# Building a Nanobody Against a DUF4160 Protein, One Substitution at a Time

The surface this binder covers has two characters. One part is a helix face where greasy and aromatic side chains sit among acidic ones. The other is a strand near the start of the chain, flanked by loops and carrying positive charge. A good partner has to satisfy both.

The target is a DUF4160 domain-containing protein from Duganella, and the binder is a nanobody. Everything said here about structure and binding comes from computational prediction; nothing has been measured.

Target sequence: MPAILRYKGYKFFFFSNEGLPREPVHVHVQGQGGLAKIWIEPEVTAAHSSGIPAKTMRELVRFVAEHRDYFIDMWKEYFDD

Starting nanobody: QVQLVESGGGLVQAGGSLRLSCAASGRTSSIYQMGWFRQAPGKERDIVAAIYLGGGITYYADSVKGRFTISRDNAKNTVYLQMNSLKPEDTAVYYCNAESDDDSSGFLSESWGQGTQVTVSS

Predicted structure:
């Protein structure tokens, strides 16, 4: 899966088939042996996580919230709206 | 394979400016993203800026937003980092990065330059 952003040893990405049926905007995170899904719309919240410490997960959610517009712009570019 | 060569680093006083360049060669048609990372001694390599080549969407780390600008020369497979209002905390080795998607093989890869030192003196 192409990287949307690399941050602190984590890779943020989209799955290529997320648009069928189209889900609310979200991003997947992989790194350090862990995996997570973070919703972006209607608001930024954790969906799933595995193998990511709770403190780190909170930091990743905060990071996504602080750059919410970037992730939305990339989603629109990747999926053509 | 993609090769990346950085240039433009050096020593500069706080408040000054530098412009970094990163030239890509090899299988450059597969590159979908280029960016800059930096690493100070004893610290992790942190993202500074990135540009997506399809739509030109840019990312900036909060610590550099408003001071640094990433740009691309569409004809030359080269990205630049214009660094203004430099601070001592910007001192690091700056690495160029490229992300590639080879449609014919389906493999994704990441490429890194050797790095260029930026030192900001107070």
């Amino acid at each position: 899966m192409p990287a949307i952003l690399r941050y602190k040893g984590y890779k943020f990405f989209f799955f290529s088939n997320e648009g069928l049926p189209r889900e609310p905007v979200h991003v997947h995170v992989q790194g350090q042996g862990g995996l997570a899904k973070i919703w972006i719309e209607p608001e930024v919240t954790a969906a799933h996580s595995s193998g990511i410490p709770a403190k780190t997960m909170r930091e990743l959610v905060r990071f996504v919230a602080e750059h919410r517009d970037y992730f939305i712009d990339m989603w629109k570019e990747y999926f053509d709206d | 394979q993609v090769q990346l060569v950085e240039s433009g680093g050096g020593l500069v006083q706080a408040g000054g400016s530098l412009r970094l360049s990163c030239a890509a060669s090899g299988r450059t048609s597969s590159i979908y993203q280029m960016g800059w990372f930096r690493q100070a001694p004893g610290k992790e390599r942190d993202i500074v800026a990135a540009i997506y080549l399809g739509g030109g969407i840019t990312y900036y780390a909060d610590s550099v937003k408003g001071r640094f600008t990433i740009s691309r020369d569409n004809a030359k497979n080269t990205v630049y980092l214009q660094m203004n209002s430099l601070k001592p905390e910007d001192t690091a080795v700056y690495y160029c990065n490229a992300e590639s998607d080879d449609d014919s093989s389906g493999f994704l890869s990441e490429s890194w330059g050797q790095g260029t030192q930026v030192t900001v003196s107070s």

Residues are numbered sequentially along each chain as shown, not by an antibody scheme.

In the starting model, the binder's CDR2 lies against the helix. Its I57 touches the target's Y70, D73, M74 and E77, while its Y59 reaches L5, F63, H67 and Y70. At the other end, the binder's E99 and E110 form salt bridges with the target's R6, and its D46 pairs with the target's K8. In CDR1, the binder's Y32 sits against P2. Each round below changes the best design so far, called the baseline.

## Y59V

The binder's Y59, in CDR2, nestles among the target's L5, F63, H67 and Y70. This substitution trades its aromatic ring for a small, greasy side chain.

Y59V, applied to this binder, is predicted to yield a much looser binder of the target. The baseline stays. The model finds no dependable placement for V59, perhaps because valine is too small to replace the ring's contacts.

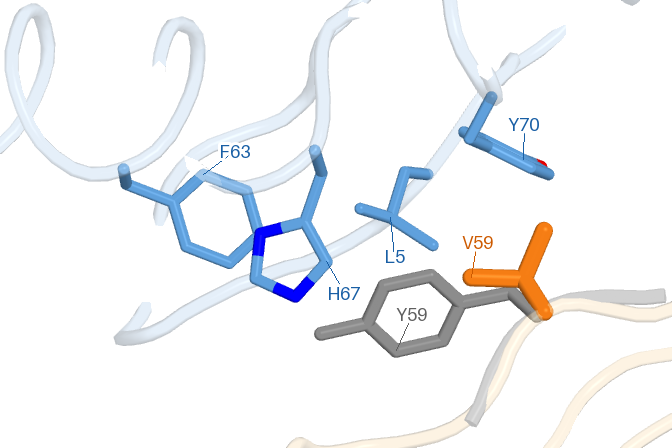
Y59V laid onto the earlier design's pose, with the old side chain in gray, the new one in orange and the target's L5, F63, H67 and Y70 in blue. Only one of the repeated predictions is pictured each time, with dashes for its possible hydrogen bonds; only those that persist from model to model count as bonds in the text.

## G54H

G54 is also in CDR2, at the edge of the interface, where it only grazes the target's E77. Histidine adds a polar ring.

When G54H is introduced, the modelled complex with the target is far weaker, so G54 remains. No reliable pose emerges, and the contacts offer no clear explanation.

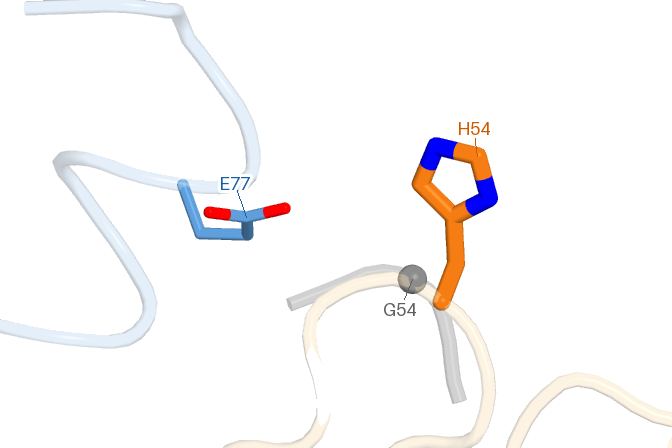
G54H beside the target's E77.

## Y59K

Back to the binder's Y59 and its pocket of L5, F63, H67 and Y70. Lysine is long enough to reach across the surface, but it brings a positive charge in place of a ring.

The Y59K variant is predicted to lose a great deal of affinity for the target, and the baseline is unchanged. K59 has no trustworthy position in the model. Losing the aromatic ring is a likely part of the problem.

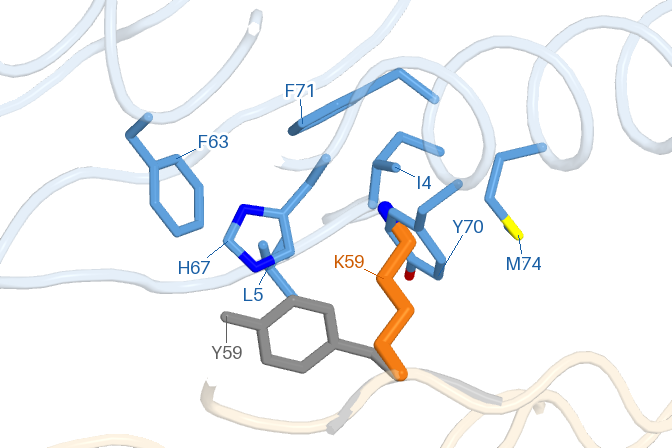
Y59K laid onto the earlier design's pose, with the target's I4, L5, F63, H67, Y70, F71 and M74.

## I57R

Let's talk about I57R. The binder's I57, in CDR2, rests against the target's Y70, D73, M74 and E77. Two of those are acidic, so arginine might find partners there, at the cost of a greasy side chain.

By prediction, it hurts binding to the target badly, and I57 stays. The interface is not resolved with any certainty. The nearby acids evidently don't compensate, possibly because a charged group is a poor substitute beside Y70 and M74.

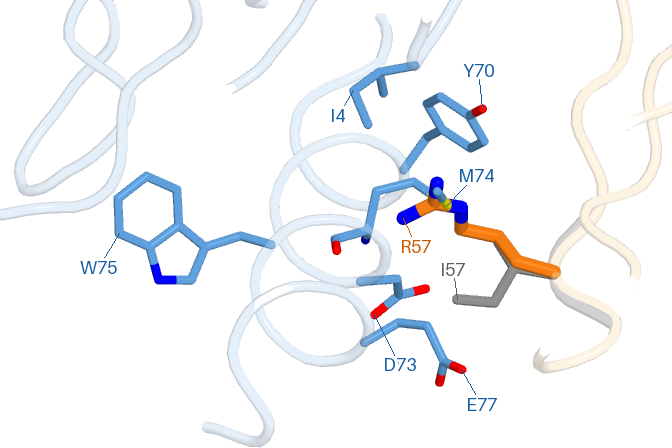
I57R laid onto the earlier design's pose, with the target's I4, Y70, D73, M74, W75 and E77.

## G54N

G54 again, with its slight contact to the target's E77. Asparagine is compact, polar and uncharged.

After G54N, the predicted affinity for the target is much lower, and the baseline holds. The model can't settle on an arrangement for N54, and nothing in the contacts says why.

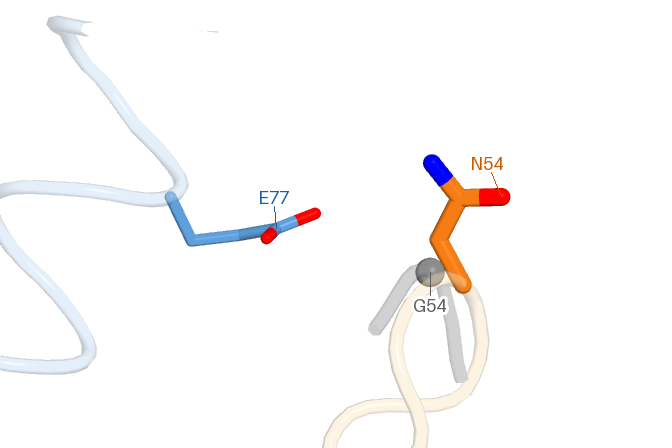
G54N beside the target's E77.

## Y59A

Alanine at position 59 strips the binder's tyrosine back to almost nothing, testing how much its contacts with L5, F63, H67 and Y70 matter.

Y59A, applied to this binder, yields a far looser binder of the target, according to the model. Y59 is kept. No firm pose is found for the variant, which fits the idea that this pocket needs a sizeable side chain.

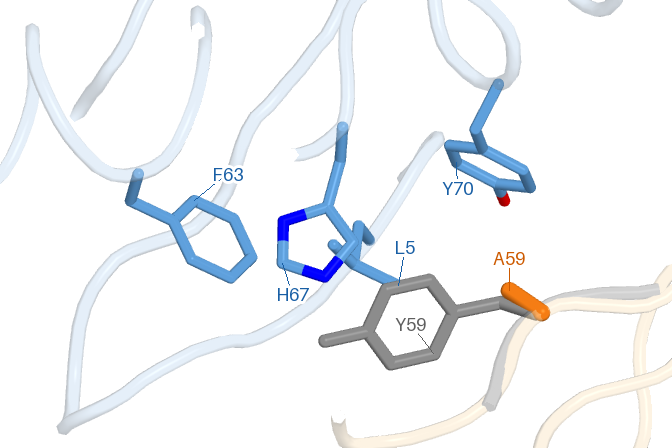
Y59A laid onto the earlier design's pose, with the target's L5, F63, H67 and Y70.

## Y59W

If a large aromatic group is what the pocket around L5, F63, H67 and Y70 wants, tryptophan offers an even larger one in place of the binder's Y59.

When Y59W is introduced, the complex with the target is predicted to be weaker, and the baseline carries on. W59 is not placed with confidence. Its extra bulk may be more than this site can hold.

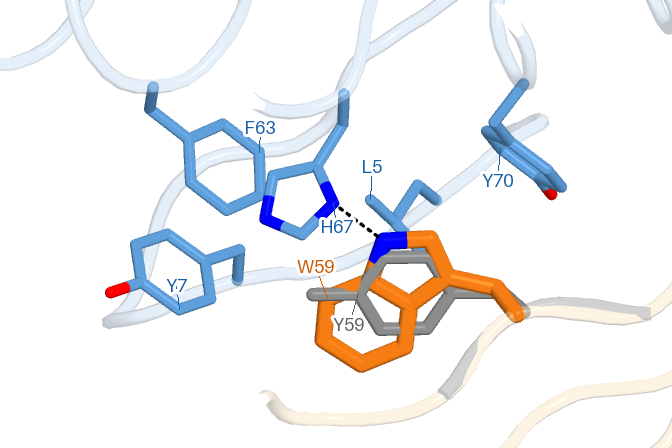
Y59W with the target's L5, Y7, F63, H67 and Y70.

## G54L

Leucine puts a greasy side chain where the binder's G54 has none, close to the target's acidic E77.

The G54L variant is expected to lose affinity for the target, and by a large margin. G54 stays in the baseline. There is no dependable pose to inspect, though a greasy group gains little from an acidic neighbour.

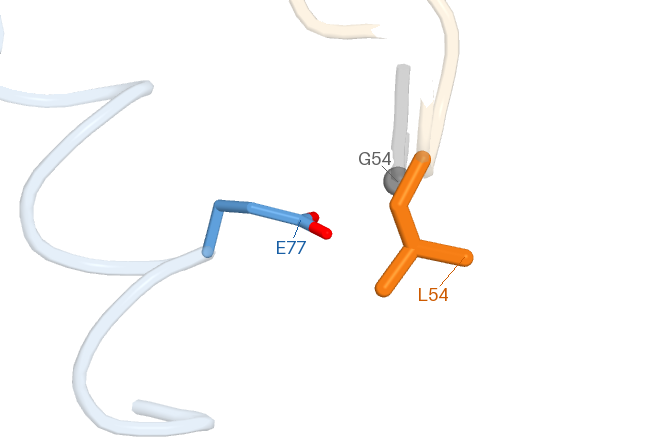
G54L laid onto the earlier design's pose, with the target's E77.

## L108I

Let's talk about L108I. The binder's L108, in CDR3, covers the target's M1 and P2. Isoleucine has the same size and greasiness, with its branch in a different place.

It is predicted to hurt binding to the target, so L108 remains. The model gives no secure position for I108, and the contacts don't explain why so mild a swap should matter.

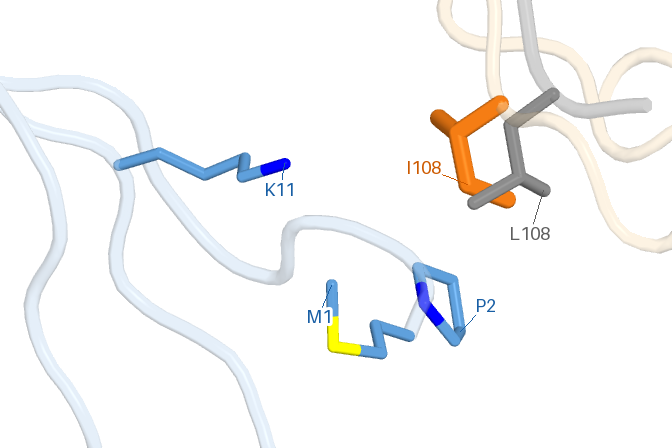
L108I with the target's M1, P2 and K11.

## Y52M + G54T

Two CDR2 substitutions arrive together. The binder's Y52 lies on the target's M74, and G54 skims E77. Methionine keeps position 52 greasy but removes its ring, while threonine adds a small polar group at 54.

After Y52M + G54T, the computed affinity for the target is much lower, and neither change is kept. With no reliable pose, the two effects can't be separated.

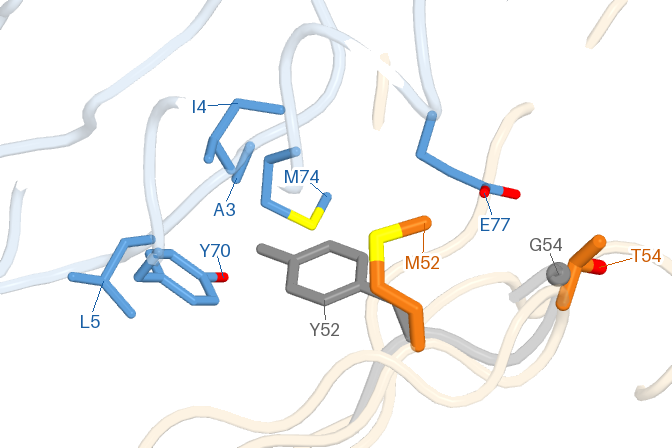
Y52M + G54T laid onto the earlier design's pose, with the target's A3, I4, L5, Y70, M74 and E77.

## Y52D

Here Y52 changes alone. Aspartate replaces a large ring over the target's M74 with a small, negatively charged group.

Y52D, applied to this binder, is predicted to yield a much looser binder of the target. Y52 stays. D52 has no settled place in the model. The target's E77 is nearby, so repulsion between like charges is a plausible cause.

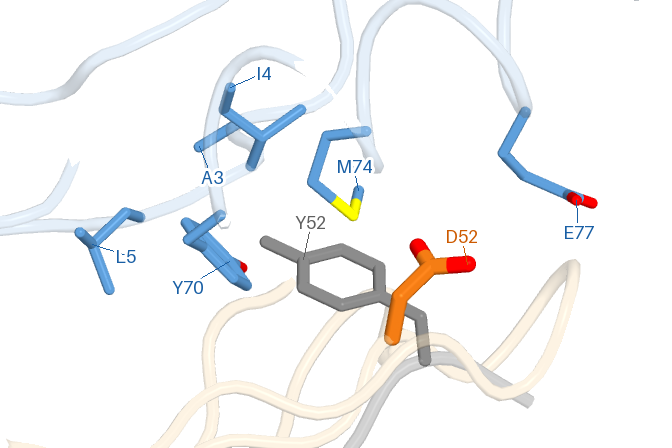
Y52D with the target's A3, I4, L5, Y70, M74 and E77.

## Y32H

In CDR1, the binder's Y32 touches the target's P2, and its side chain hydrogen-bonds to the backbone of A3. Histidine is a smaller, polar ring.

When Y32H is introduced, the predicted complex with the target is tighter, and H32 joins the baseline. It keeps both the P2 contact and the hydrogen bond to A3's backbone. Elsewhere, the binder's L108 lets go of M1 and P2, so the contacts alone don't account for the gain.

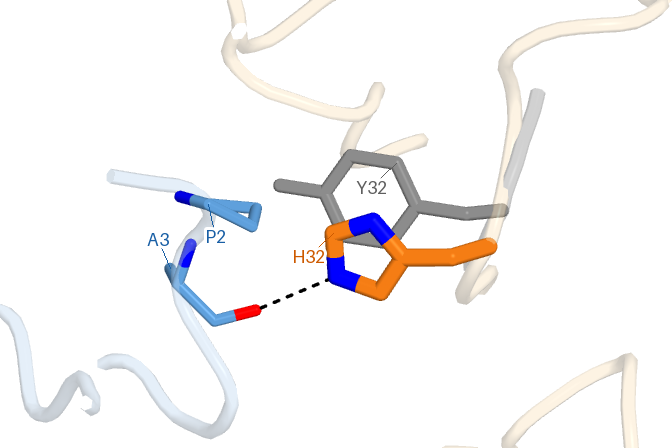
Y32H with the target's P2 and A3.

## Y59P + D102L

On the H32 baseline, proline replaces the binder's Y59 in its pocket of L5, F63, H67 and Y70. Alongside it, leucine replaces D102, a CDR3 residue with no steady contact to the target.

The Y59P + D102L variant is predicted to lose affinity for the target heavily, and both changes are dropped. Neither new residue is confidently placed. Losing the ring at 59 could contribute, but the pair can't be untangled.

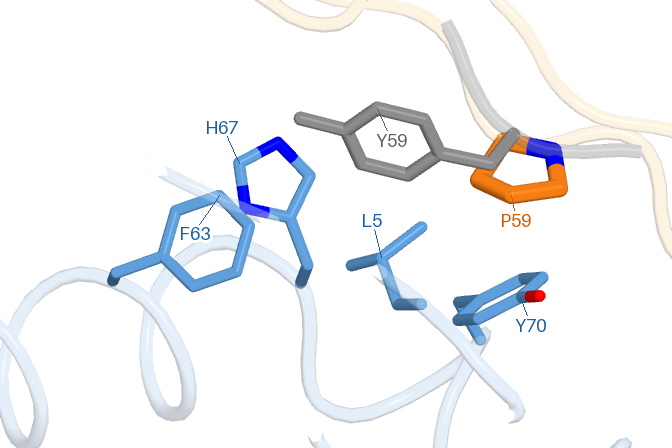
Y59P laid onto the earlier design's pose, with the target's L5, F63, H67 and Y70.

## Y52S

Let's talk about Y52S. In the current baseline, the binder's Y52 touches both M74 and E77 on the target. Serine is far smaller, and polar without being charged.

The prediction is that it helps binding to the target, so S52 is carried forward. It still touches M74 and now hydrogen-bonds to E77. A small, neutral polar group probably suits this acidic neighbour better than a large ring or a second acid.

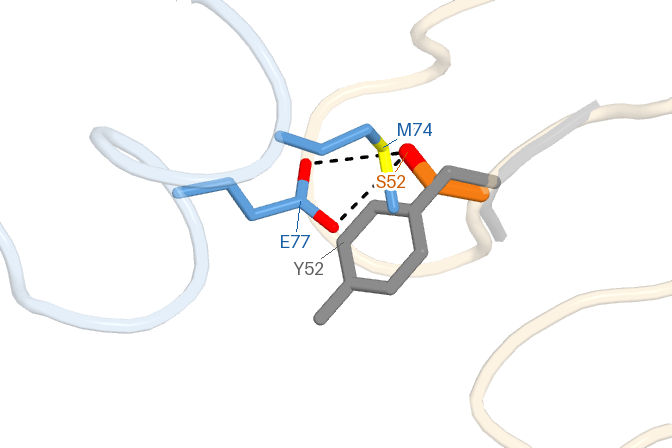
Y52S with the target's M74 and E77.

## Y59L

Leucine is a larger greasy stand-in for the binder's Y59 than valine or alanine, set against the same L5, F63, H67 and Y70.

After Y59L, the affinity for the target is predicted to be much lower, and Y59 is retained. This time the contacts are visible: L59 still meets L5, H67 and Y70 but loses F63. Greasiness without an aromatic ring seems not to be enough.

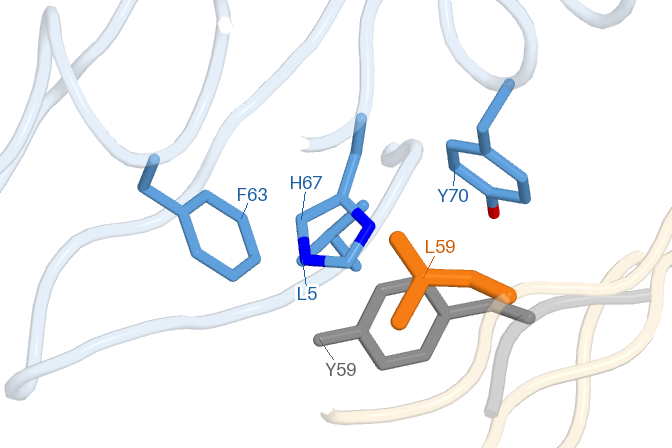
Y59L with the target's L5, F63, H67 and Y70.

## I57P

Proline takes the place of the binder's I57, which spans the target's Y70, D73, M74 and E77. It is still nonpolar, but smaller and more rigid.

I57P, applied to this binder, yields a far looser binder of the target in the predictions. The baseline keeps I57. No clear pose is available, though proline's rigidity may disturb the loop.

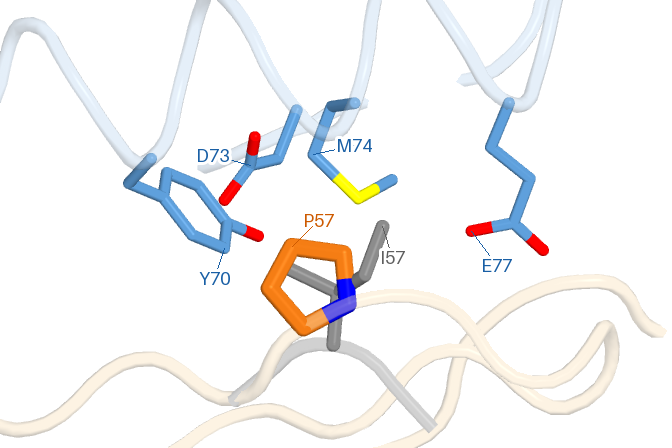
I57P with the target's Y70, D73, M74 and E77.

## Q33L + G54K

This round pairs CDR1 with CDR2. The binder's Q33 touches the target's I4, hydrogen-bonds to its backbone and also hydrogen-bonds to Y70. G54 still only brushes E77. Leucine gives up polarity at 33; lysine brings a long, positive side chain to 54.

When Q33L + G54K is introduced, the modelled complex with the target is tighter, and both changes enter the baseline. L33 keeps the I4 contact without the hydrogen bonds. K54 rests against E77 and forms a salt bridge with D80, while the binder's D101 gains contact with P2. Opposite charges probably help at 54, but the two substitutions were never tested apart.

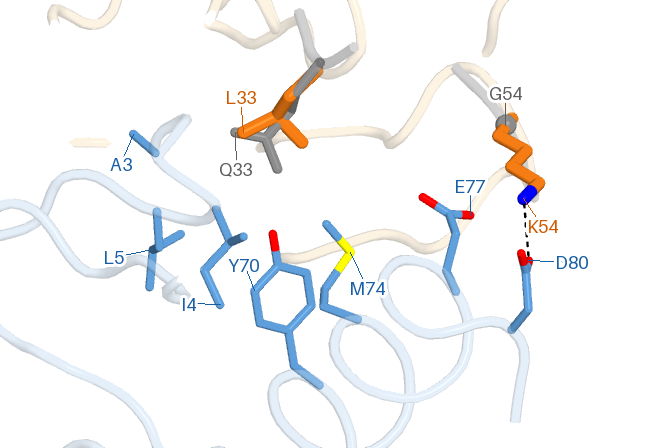
Q33L + G54K with the target's A3, I4, L5, Y70, M74, E77 and D80.

## Y59H + D101E

Histidine replaces the binder's Y59, keeping a ring but a smaller, more polar one. In CDR3, D101, which touches the target's P2, becomes glutamate: the same charge on a longer arm.

The Y59H + D101E variant is predicted to lose affinity for the target, and neither change is kept. Yet H59 still meets L5, F63, H67 and Y70, and E101 still meets P2. The contacts don't explain the loss or show which change is responsible.

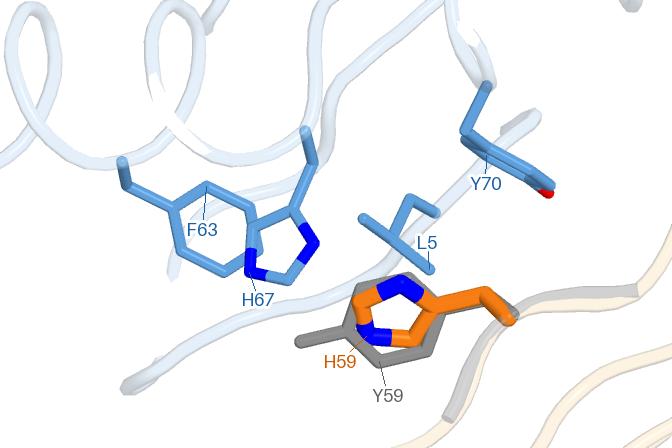
Y59H with the target's L5, F63, H67 and Y70.

## The design that emerges

The best design carries Y32H, Y52S, Q33L and G54K, and its predicted binding is far better than that of the starting nanobody.

Final nanobody: QVQLVESGGGLVQAGGSLRLSCAASGRTSSIHLMGWFRQAPGKERDIVAAISLKGGITYYADSVKGRFTISRDNAKNTVYLQMNSLKPEDTAVYYCNAESDDDSSGFLSESWGQGTQVTVSS

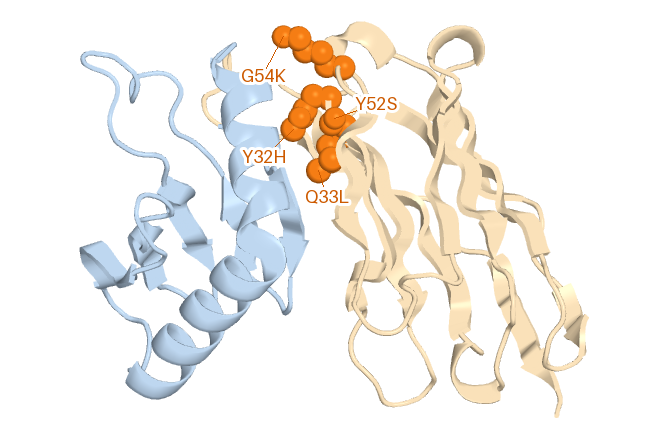
The whole final complex, with the target in pale blue, the binder in pale orange and the side chains that differ from the start as orange spheres.

## What this target wants from a binder

The predictions favor a tyrosine at binder position 59, set among the target's L5, F63, H67 and Y70. Every replacement tried there fares worse, whether small, greasy, charged or aromatic, although proline and histidine were tested only alongside another change. Position 57 favors isoleucine against Y70, D73, M74 and E77; arginine and proline are both best avoided.

Near the acidic end of the helix, a small, neutral polar residue suits position 52, and aspartate does not. At position 54, lysine is the promising choice, reaching E77 and D80, but its benefit is tied to Q33L. Histidine, asparagine and leucine all fare badly there, though they were tried on the starting design.

At the other end, histidine is favored over tyrosine at position 32, beside P2 and A3. Leucine at 108 is preferred to isoleucine in the starting design, even though its contacts later disappear without preventing a gain. The binder's acidic E99 and E110 against the target's R6, and D46 against K8, make sense as charge pairs and are worth keeping, but no round tests them.